# Reading a minibinder's interface with a glutaredoxin family protein

The starting design is a 77-residue minibinder that lays two helices against its target, a glutaredoxin family protein from Mycobacteriales. All structures and binding effects described here are computational predictions, and none is a laboratory measurement.

Target sequence: MPEITVYGRPGCGQCLATTQHLTRRGVPHAYVDVSADPAGVEVVTSLGYQALPVVVAGDVHWSGYRHTRLQRLAEIHATCPDLAVLEPAAIDYLAGDPDA

Starting design: NSAESAEELVEDLREFVRVQVRFILRLIRKLRRAKSPKERRRLEEEIALNIREFIENAKDLLEEIAKAAEAEAKAAQ

Co-folded model of the target and the binder:
């Protein structure tokens, strides 16, 4: 499982919901408060985002509270906790839309 | 199988609602204590944004619950 980083700020309810979802599912992650860390702002803007939270998991990233993506991230963690690098199929699953 | 059950999704929704409502109430308390007009406007905008995002996210999660419940009903045939 690659390192998971949540970039957030004070006053952001979606940031709190994201970190609490990961914590509840036992998914280790780092939290970066971009209001206190200019390097965090640079990461978020370099990825093309203007809104928080931003979640980065290896080569996959997104913004906002994304329940389906958080659920899939927790599934990958539970299934393959020791993998340091996401395989292409896992990247597609994590970033893909849910099937109807 | 990887699909989250309807019961697990309801639990996720319950926790999401609890977290967001408590968070928004905290912002409202900050607004009631704010002294400067600039800070009050900032908090008002922040509260409005958080409420809008909360409603949107809750709607999405409810749709997922409905899908999961339908899938479970079919699987029980």
């Amino acid at each position: 499982m690659p390192e998971i980083t949540v970039y957030g700020r004070p006053g952001c309810g979606q940031c709190l919901a994201t970190t609490q979802h990961l914590t509840r599912r036992g998914v280790p992650h780092a939290y970066v408060d971009v209001s206190a860390d200019p390097a965090g702002v640079e990461v978020v803007t370099s990825l093309g985002y203007q809104a928080l939270p931003v979640v980065v998991a290896g080569d996959v990233h997104w913004s906002g509270y994304r329940h389906t993506r958080l659920q899939r991230l927790a599934e990958i963690h539970a299934t393959c906790p020791d993998l340091a690098v996401l395989e292409p199929a896992a990247i597609d699953y994590l970033a893909g839309d849910p099937d109807a | 199988n990887s699909a989250e059950s309807a019961e697990e999704l309801v639990e996720d929704l319950r926790e999401f609602v609890r977290v967001q409502v408590r968070f928004i109430l905290r912002l409202i308390r900050k607004l009631r204590r704010a002294k400067s007009p600039k800070e009050r406007r900032r908090l008002e905008e922040e509260i409005a944004l958080n409420i809008r995002e909360f409603i949107e996210n809750a709607k999405d999660l409810l749709e997922e619950i409905a899908k999961a419940a339908e899938a479970e009903a079919k699987a029980a045939q």

On the binder's first helix, D12 pairs with target R24 and R25, while F16, V19, Q20 and F23 lie along the target's G11 to Q20 stretch. On the second, E46, N50 and E53 meet the target's R9 to Q14 segment, and N57 and L61 rest against target Y65 and H67.

Each variant changes two binder residues and is compared with the parent sequence, the best design so far.

## The two helices and the target's G11 loop

Problem: Is D12T/N50Q predicted to make the binder bind better?

Solution: No, predicted binding is far worse, and no reliable pose emerges. In the parent, D12 forms salt bridges with target R24 and R25 and a hydrogen bond with target H67, while N50 hydrogen-bonds to the backbone of target G11 and G13. Threonine removes the charge and glutamine lengthens the amide's reach, so either could be responsible.

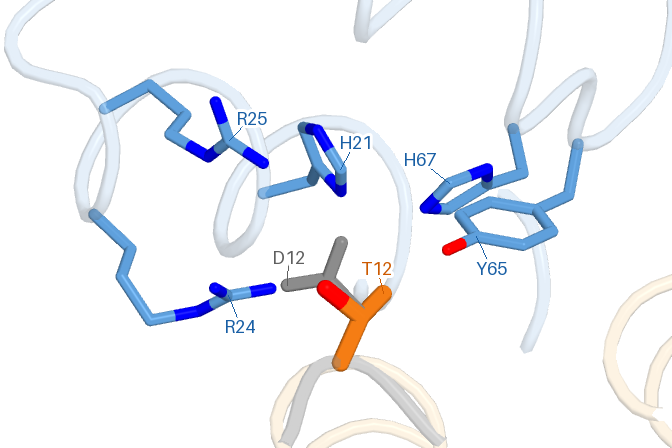
D12T laid onto the parent's pose near target R24, R25 and H67, with the old side chain gray, the new one orange and target residues blue. In every panel, a dashed line is a polar contact in that particular model; the text goes by what most predictions agree on, which may be fewer bonds.

Problem: Is modelled binding worse or better with F23W/E53Q?

Solution: Far worse, with no dependable placement. The parent's F23 covers target G11, C12, G13 and L16, and E53 hydrogen-bonds to target Q14. Tryptophan adds bulk and glutamine removes a charge, but this pair cannot show which matters.

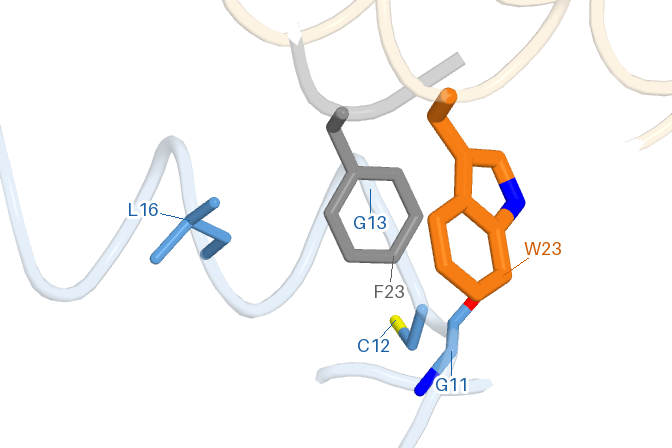
F23W beside target G11, C12, G13 and L16.

Problem: Going by the prediction, would you keep or drop N50T/L61I?

Solution: Drop it; predicted binding suffers badly and the pose becomes uncertain. Threonine may be too short to reproduce N50's bonds to the target backbone. Isoleucine also reshapes the side chain resting on target H67, and both new residues branch near the backbone, which helices tend to disfavor.

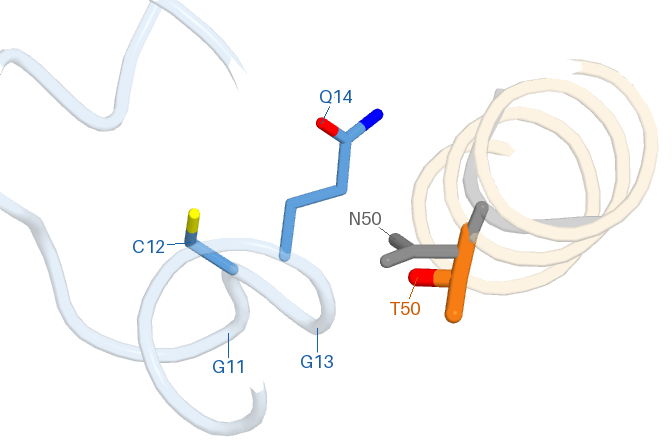
N50T beside target G11, C12, G13 and Q14.

Problem: How would S2I/E15Q change the binder's predicted engagement with the target?

Solution: It leaves engagement about the same. Position 2, in the binder's opening loop, only grazes target E75 and Y93, and isoleucine adds just a faint touch on target Q71. Q15 rests against target R24 as E15 does, suggesting that this contact needs no negative charge.

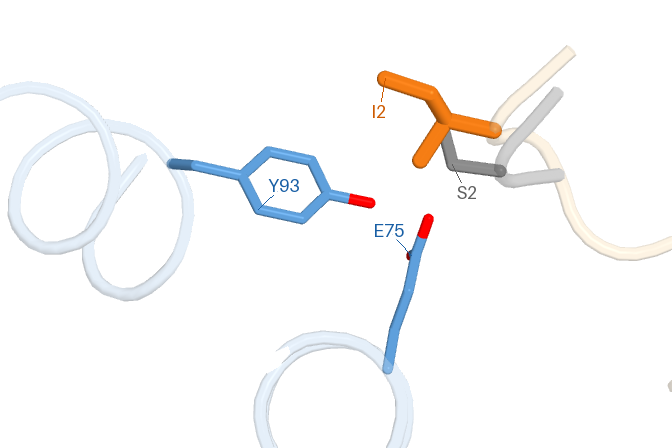
S2I near target E75 and Y93.

Problem: Does D12E/N50Y improve computed binding?

Solution: No, it is far worse, with no convincing pose. Glutamate preserves the charge facing target R24 and R25, whereas tyrosine puts a large ring where a small amide bonds to the target backbone. Suspicion falls on N50, replaced in three failing variants, though never alone.

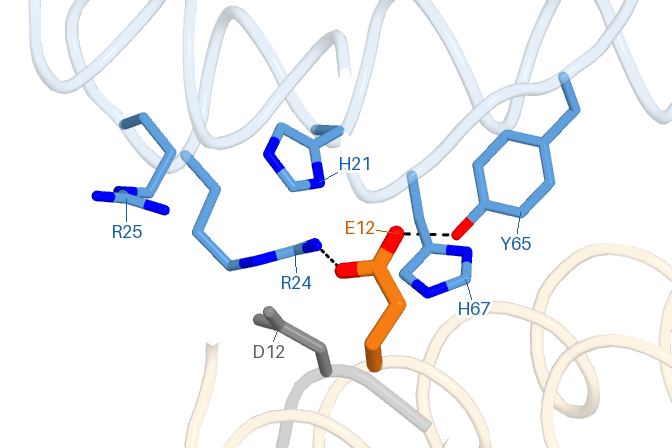
D12E near target R24, R25 and H67.

## The binder's opening residues and the central patch

Problem: Is predicted binding worse or better with L9F/E46L?

Solution: Neither; it is roughly unchanged. On the first helix, F9 turns a glancing contact with target H67 into real packing. L46 still lies against target G11 but gives up the salt bridge to target R9, and binder E4 leaves target Q71. The gain and losses may cancel, or all may be minor.

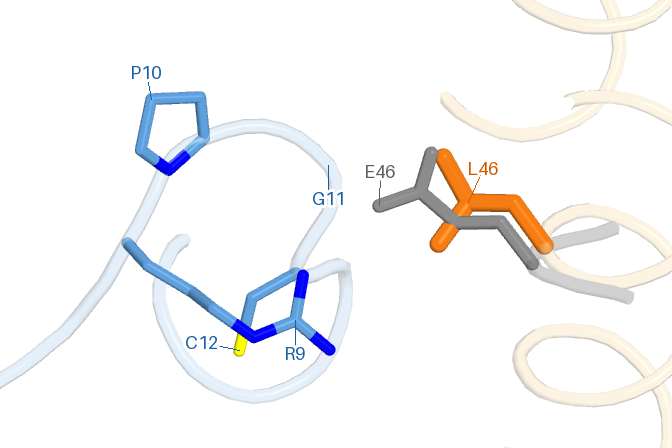
E46L beside target R9, P10, G11 and C12.

Problem: Would the predictions have you keep or drop A3F/F23W?

Solution: It makes little difference to expected binding, so the parent stays. F3 reaches target D97, where alanine has no steady contact. W23 hydrogen-bonds to the target G11 backbone and keeps most of phenylalanine's packing. The pose shifts: binder E4 and E8 pair with target R66 and R72, while D12 loses its bonds to target R24 and H67. Tryptophan can therefore be accommodated, at least in this company.

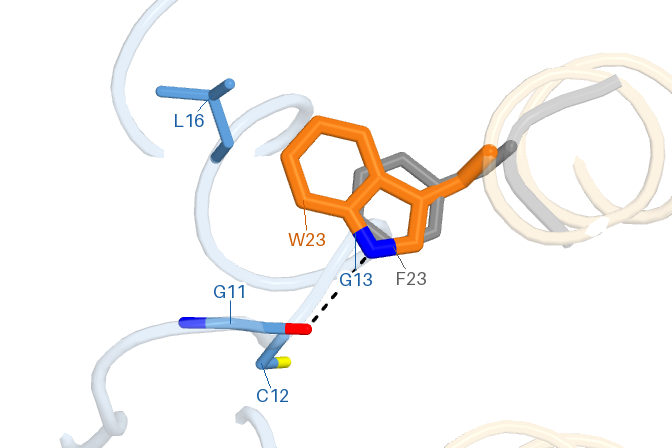
F23W near target G11, G13 and L16, with the old binder laid onto the new pose.

Problem: What would A3V/L9K do to modelled engagement?

Solution: It weakens engagement sharply, leaving no trustworthy pose. The parent's contacts do not explain this, since A3 has no steady partner and L9 only brushes target H67. Lysine might be unwelcome near target R25, or might disturb the binder's own packing.

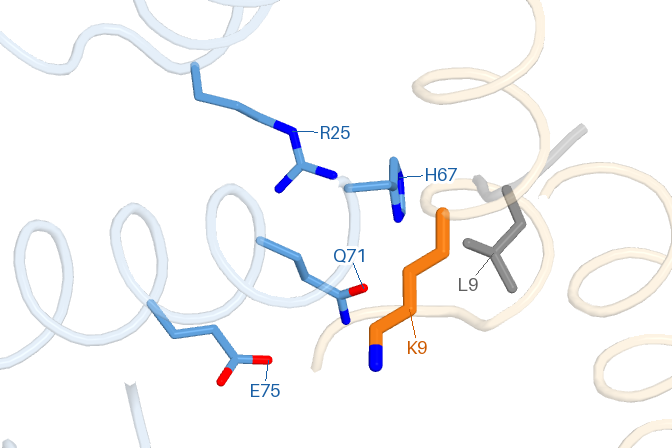
L9K laid onto the parent's pose near target R25, H67, Q71 and E75.

Problem: Is the binder expected to bind better with A3Y/Q20S?

Solution: No, predicted binding stays about the same. Y3 finds no lasting partner. Q20 packs against target G13 and hydrogen-bonds to its backbone, whereas the shorter serine merely skims target A17. That hydrogen bond appears dispensable.

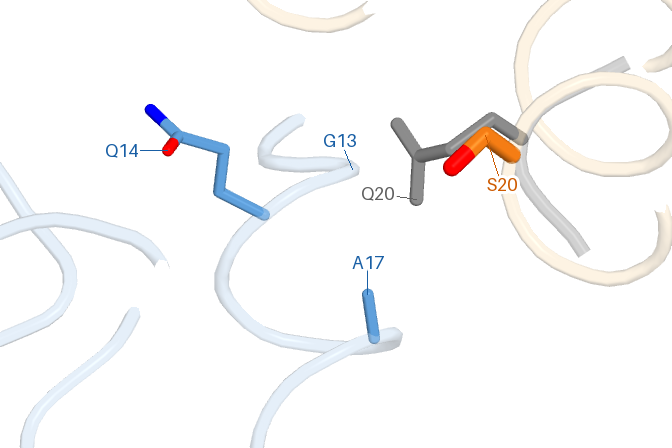
Q20S near target G13, Q14 and A17.

Problem: Does computed binding come out worse or better with D12Q/V19Y?

Solution: Neither, although the pose shifts. Q12 trades the salt bridges to target R24 and R25 for hydrogen bonds to target T68 and packing on target R66 and H67. Y19 leaves valine's place against target L16 and Q20 to pack on target G13 and A17, bonding to the G13 backbone. Binder E4 pairs with target R66 and R69, which may help offset the losses.

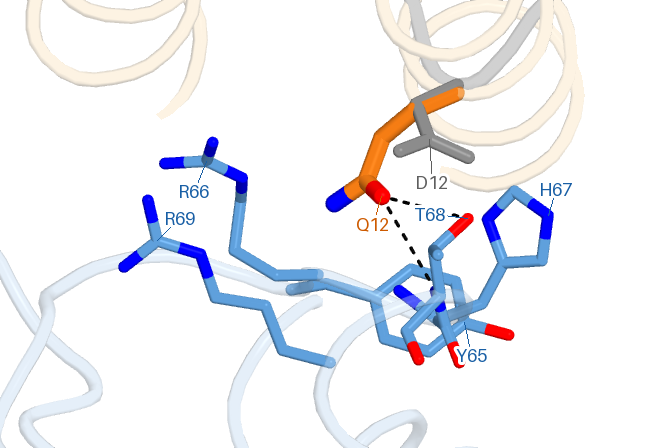
D12Q near target R66, H67 and T68, with the old binder laid onto the new pose.

## Around target G13, Y65 and H67

Problem: Is F23S/E46R a variant to keep or drop, on predicted binding?

Solution: Drop it; predicted binding falls steeply and no pose is well supported. Serine removes the nonpolar cover over target G11 to G13 and L16, and arginine puts a positive charge opposite target R9. Since E46L is tolerated, repulsion or lost packing seems likelier than the missing salt bridge alone.

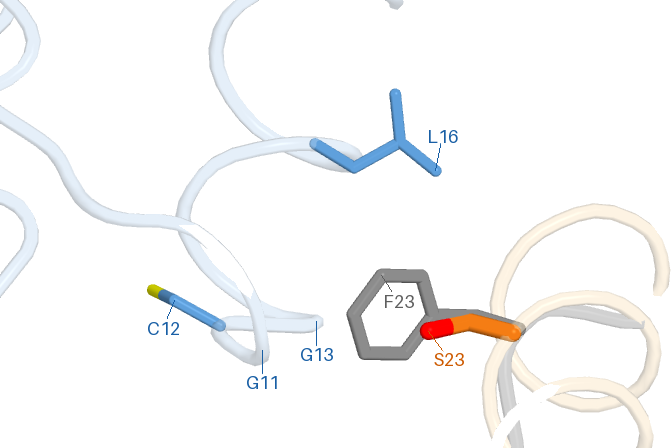
F23S laid onto the parent's pose beside target G11, C12, G13 and L16.

Problem: How would F23V/L61Y alter predicted engagement?

Solution: It strengthens engagement, and this variant becomes the parent. V23 retains only the packing on target G13. Where L61 rests on target H67 alone, Y61 also packs against target Y65 and hydrogen-bonds to it. Binder D12 loses target H67, and E53 loses its bond to target Q14. Tyrosine's ring and hydroxyl plausibly suit this aromatic, polar patch, but the credit belongs to the pair.

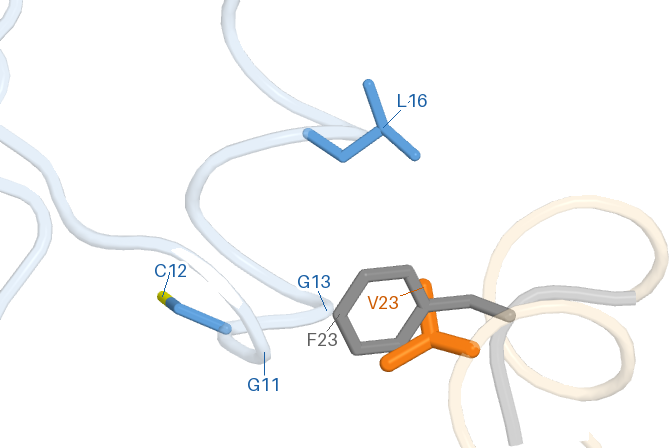
F23V beside target G11, C12, G13 and L16.

Problem: Does adding Q20M/E64D make the new parent bind better in the model?

Solution: Yes, predicted binding goes up, and both changes are carried forward. M20 keeps the packing on target G13 without glutamine's hydrogen bond. On the second helix, E64 only grazes target H67 and P98, whereas D64 packs against that histidine and hydrogen-bonds to it. The shorter acid seems better placed, though methionine's nonpolar surface may also contribute.

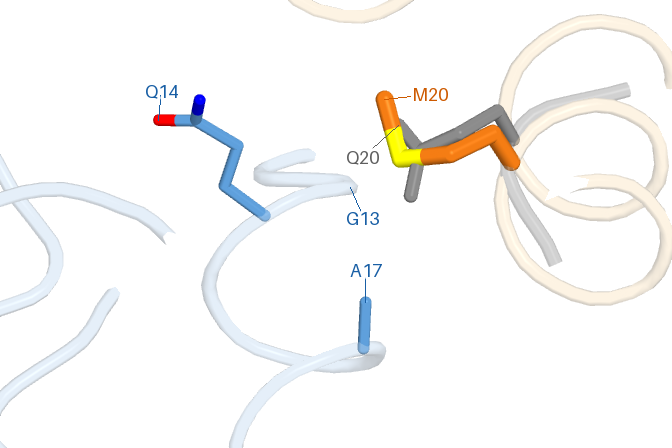
Q20M near target G13, Q14 and A17.

Problem: Is expected binding worse or better with V23I/D64I?

Solution: Worse. I23 adds target G11 to the G13 and L16 contacts that valine makes in this parent. I64 cannot hydrogen-bond to target H67 and only brushes target T68. Binder N57 loses its bond to the target Y65 backbone, while E53 regains one to target Q14. The losses around target Y65 and H67 are the likelier cause.

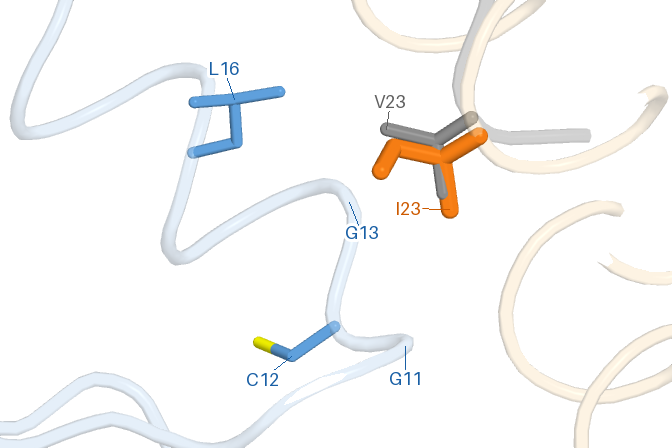
V23I beside target G11, C12, G13 and L16.

## The first helix along target L16 to R25

Problem: Judging by modelled binding, would you keep D12E/V19I or drop it?

Solution: Either way, it hardly moves, so the parent stays. E12 keeps the salt bridge to target R25 but loses the one to target R24. I19 packs on target L16, A17 and Q20 just as valine does. The tolerance of D12E here further implicates N50Y in the earlier failure, although the parent differs.

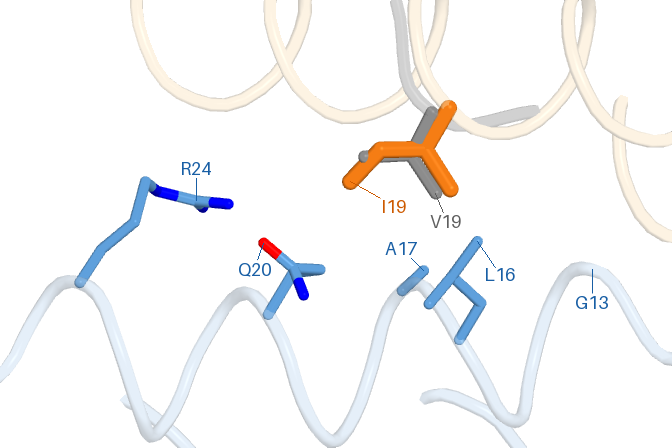
V19I beside target L16, A17 and Q20.

Problem: How would V19E/M20R affect computed engagement?

Solution: It weakens engagement greatly, and no credible pose remains. Two charged side chains replace nonpolar ones lying on target G13, L16, A17 and Q20. Burying charges against this uncharged surface is probably costly, though their separate effects are unknown.

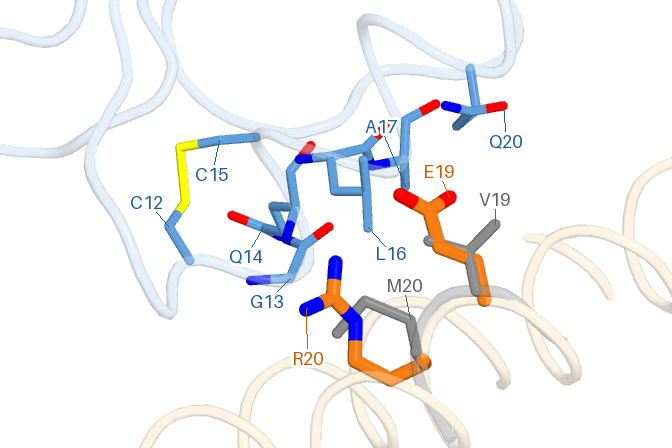
V19E/M20R laid onto the parent's pose near target G13, L16, A17 and Q20.

Problem: Does V19Q/Y61L give better predicted binding?

Solution: No, it is far worse, and the binder adopts a different pose. Q19 lies against target A17 and Y65, having left target L16 and Q20. L61 touches target R66 in place of tyrosine's contacts with target Y65 and H67. The starting design holds its pose with leucine here, so polar Q19 may share the blame.

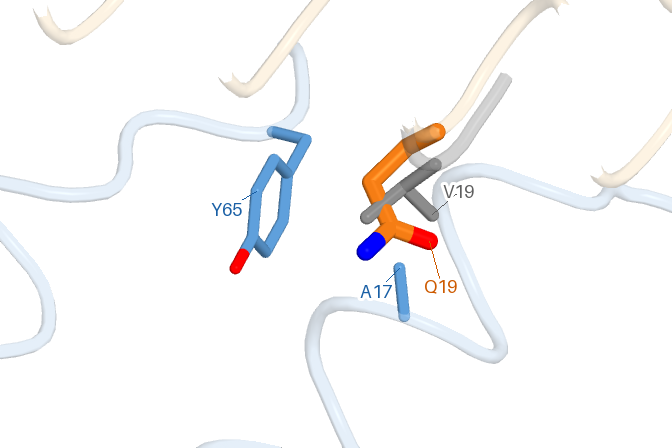
V19Q near target A17 and Y65, with the old binder laid onto the new pose.

## What the target favors

The best design carries Q20M/F23V/L61Y/E64D. It has a confidently modelled interface and is predicted to bind far better than the starting design.

Final design: NSAESAEELVEDLREFVRVMVRVILRLIRKLRRAKSPKERRRLEEEIALNIREFIENAKDYLEDIAKAAEAEAKAAQ

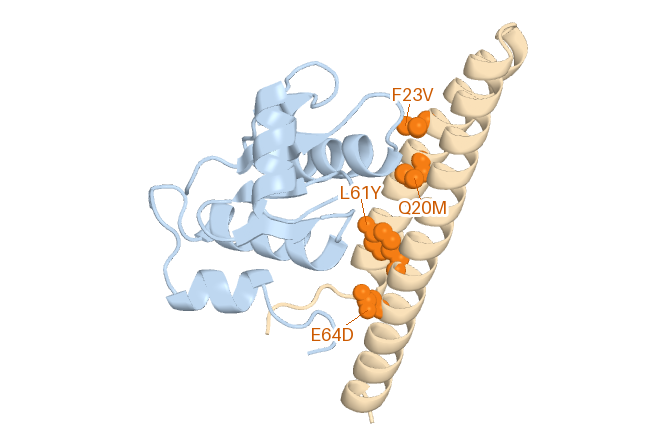
The whole final complex, with the target pale blue, the binder pale orange and the side chains that differ from the start as orange spheres.

The predictions favor a largely nonpolar face on the first helix, with F16, V19, M20 and V23 covering target G13, L16, A17, Q20 and Y65. Position 19 accepts isoleucine, or tyrosine with a shifted pose, and position 23 needs no large ring.

On the second helix, they favor asparagine at 50 for the backbone of target G11 and G13, tyrosine at 61 for target Y65 and H67, and aspartate at 64 for that same histidine. Between these sites, binder N57 bonds to target Q14 and the Y65 backbone.

Salt bridges border this core: binder E4 with target R25, D12 with target R24 and R25, E46 with target R9, and K67 with target D99. Those at 12 and 46 appear negotiable, since variants with neutral residues there hold their predicted binding.

The predictions argue against replacing N50, placing charges at 19 and 20, or introducing lysine at 9, glutamine at 19, serine at 23, arginine at 46 or isoleucine at 64. Because every change comes with a partner, these cautions remain inferences from pairs.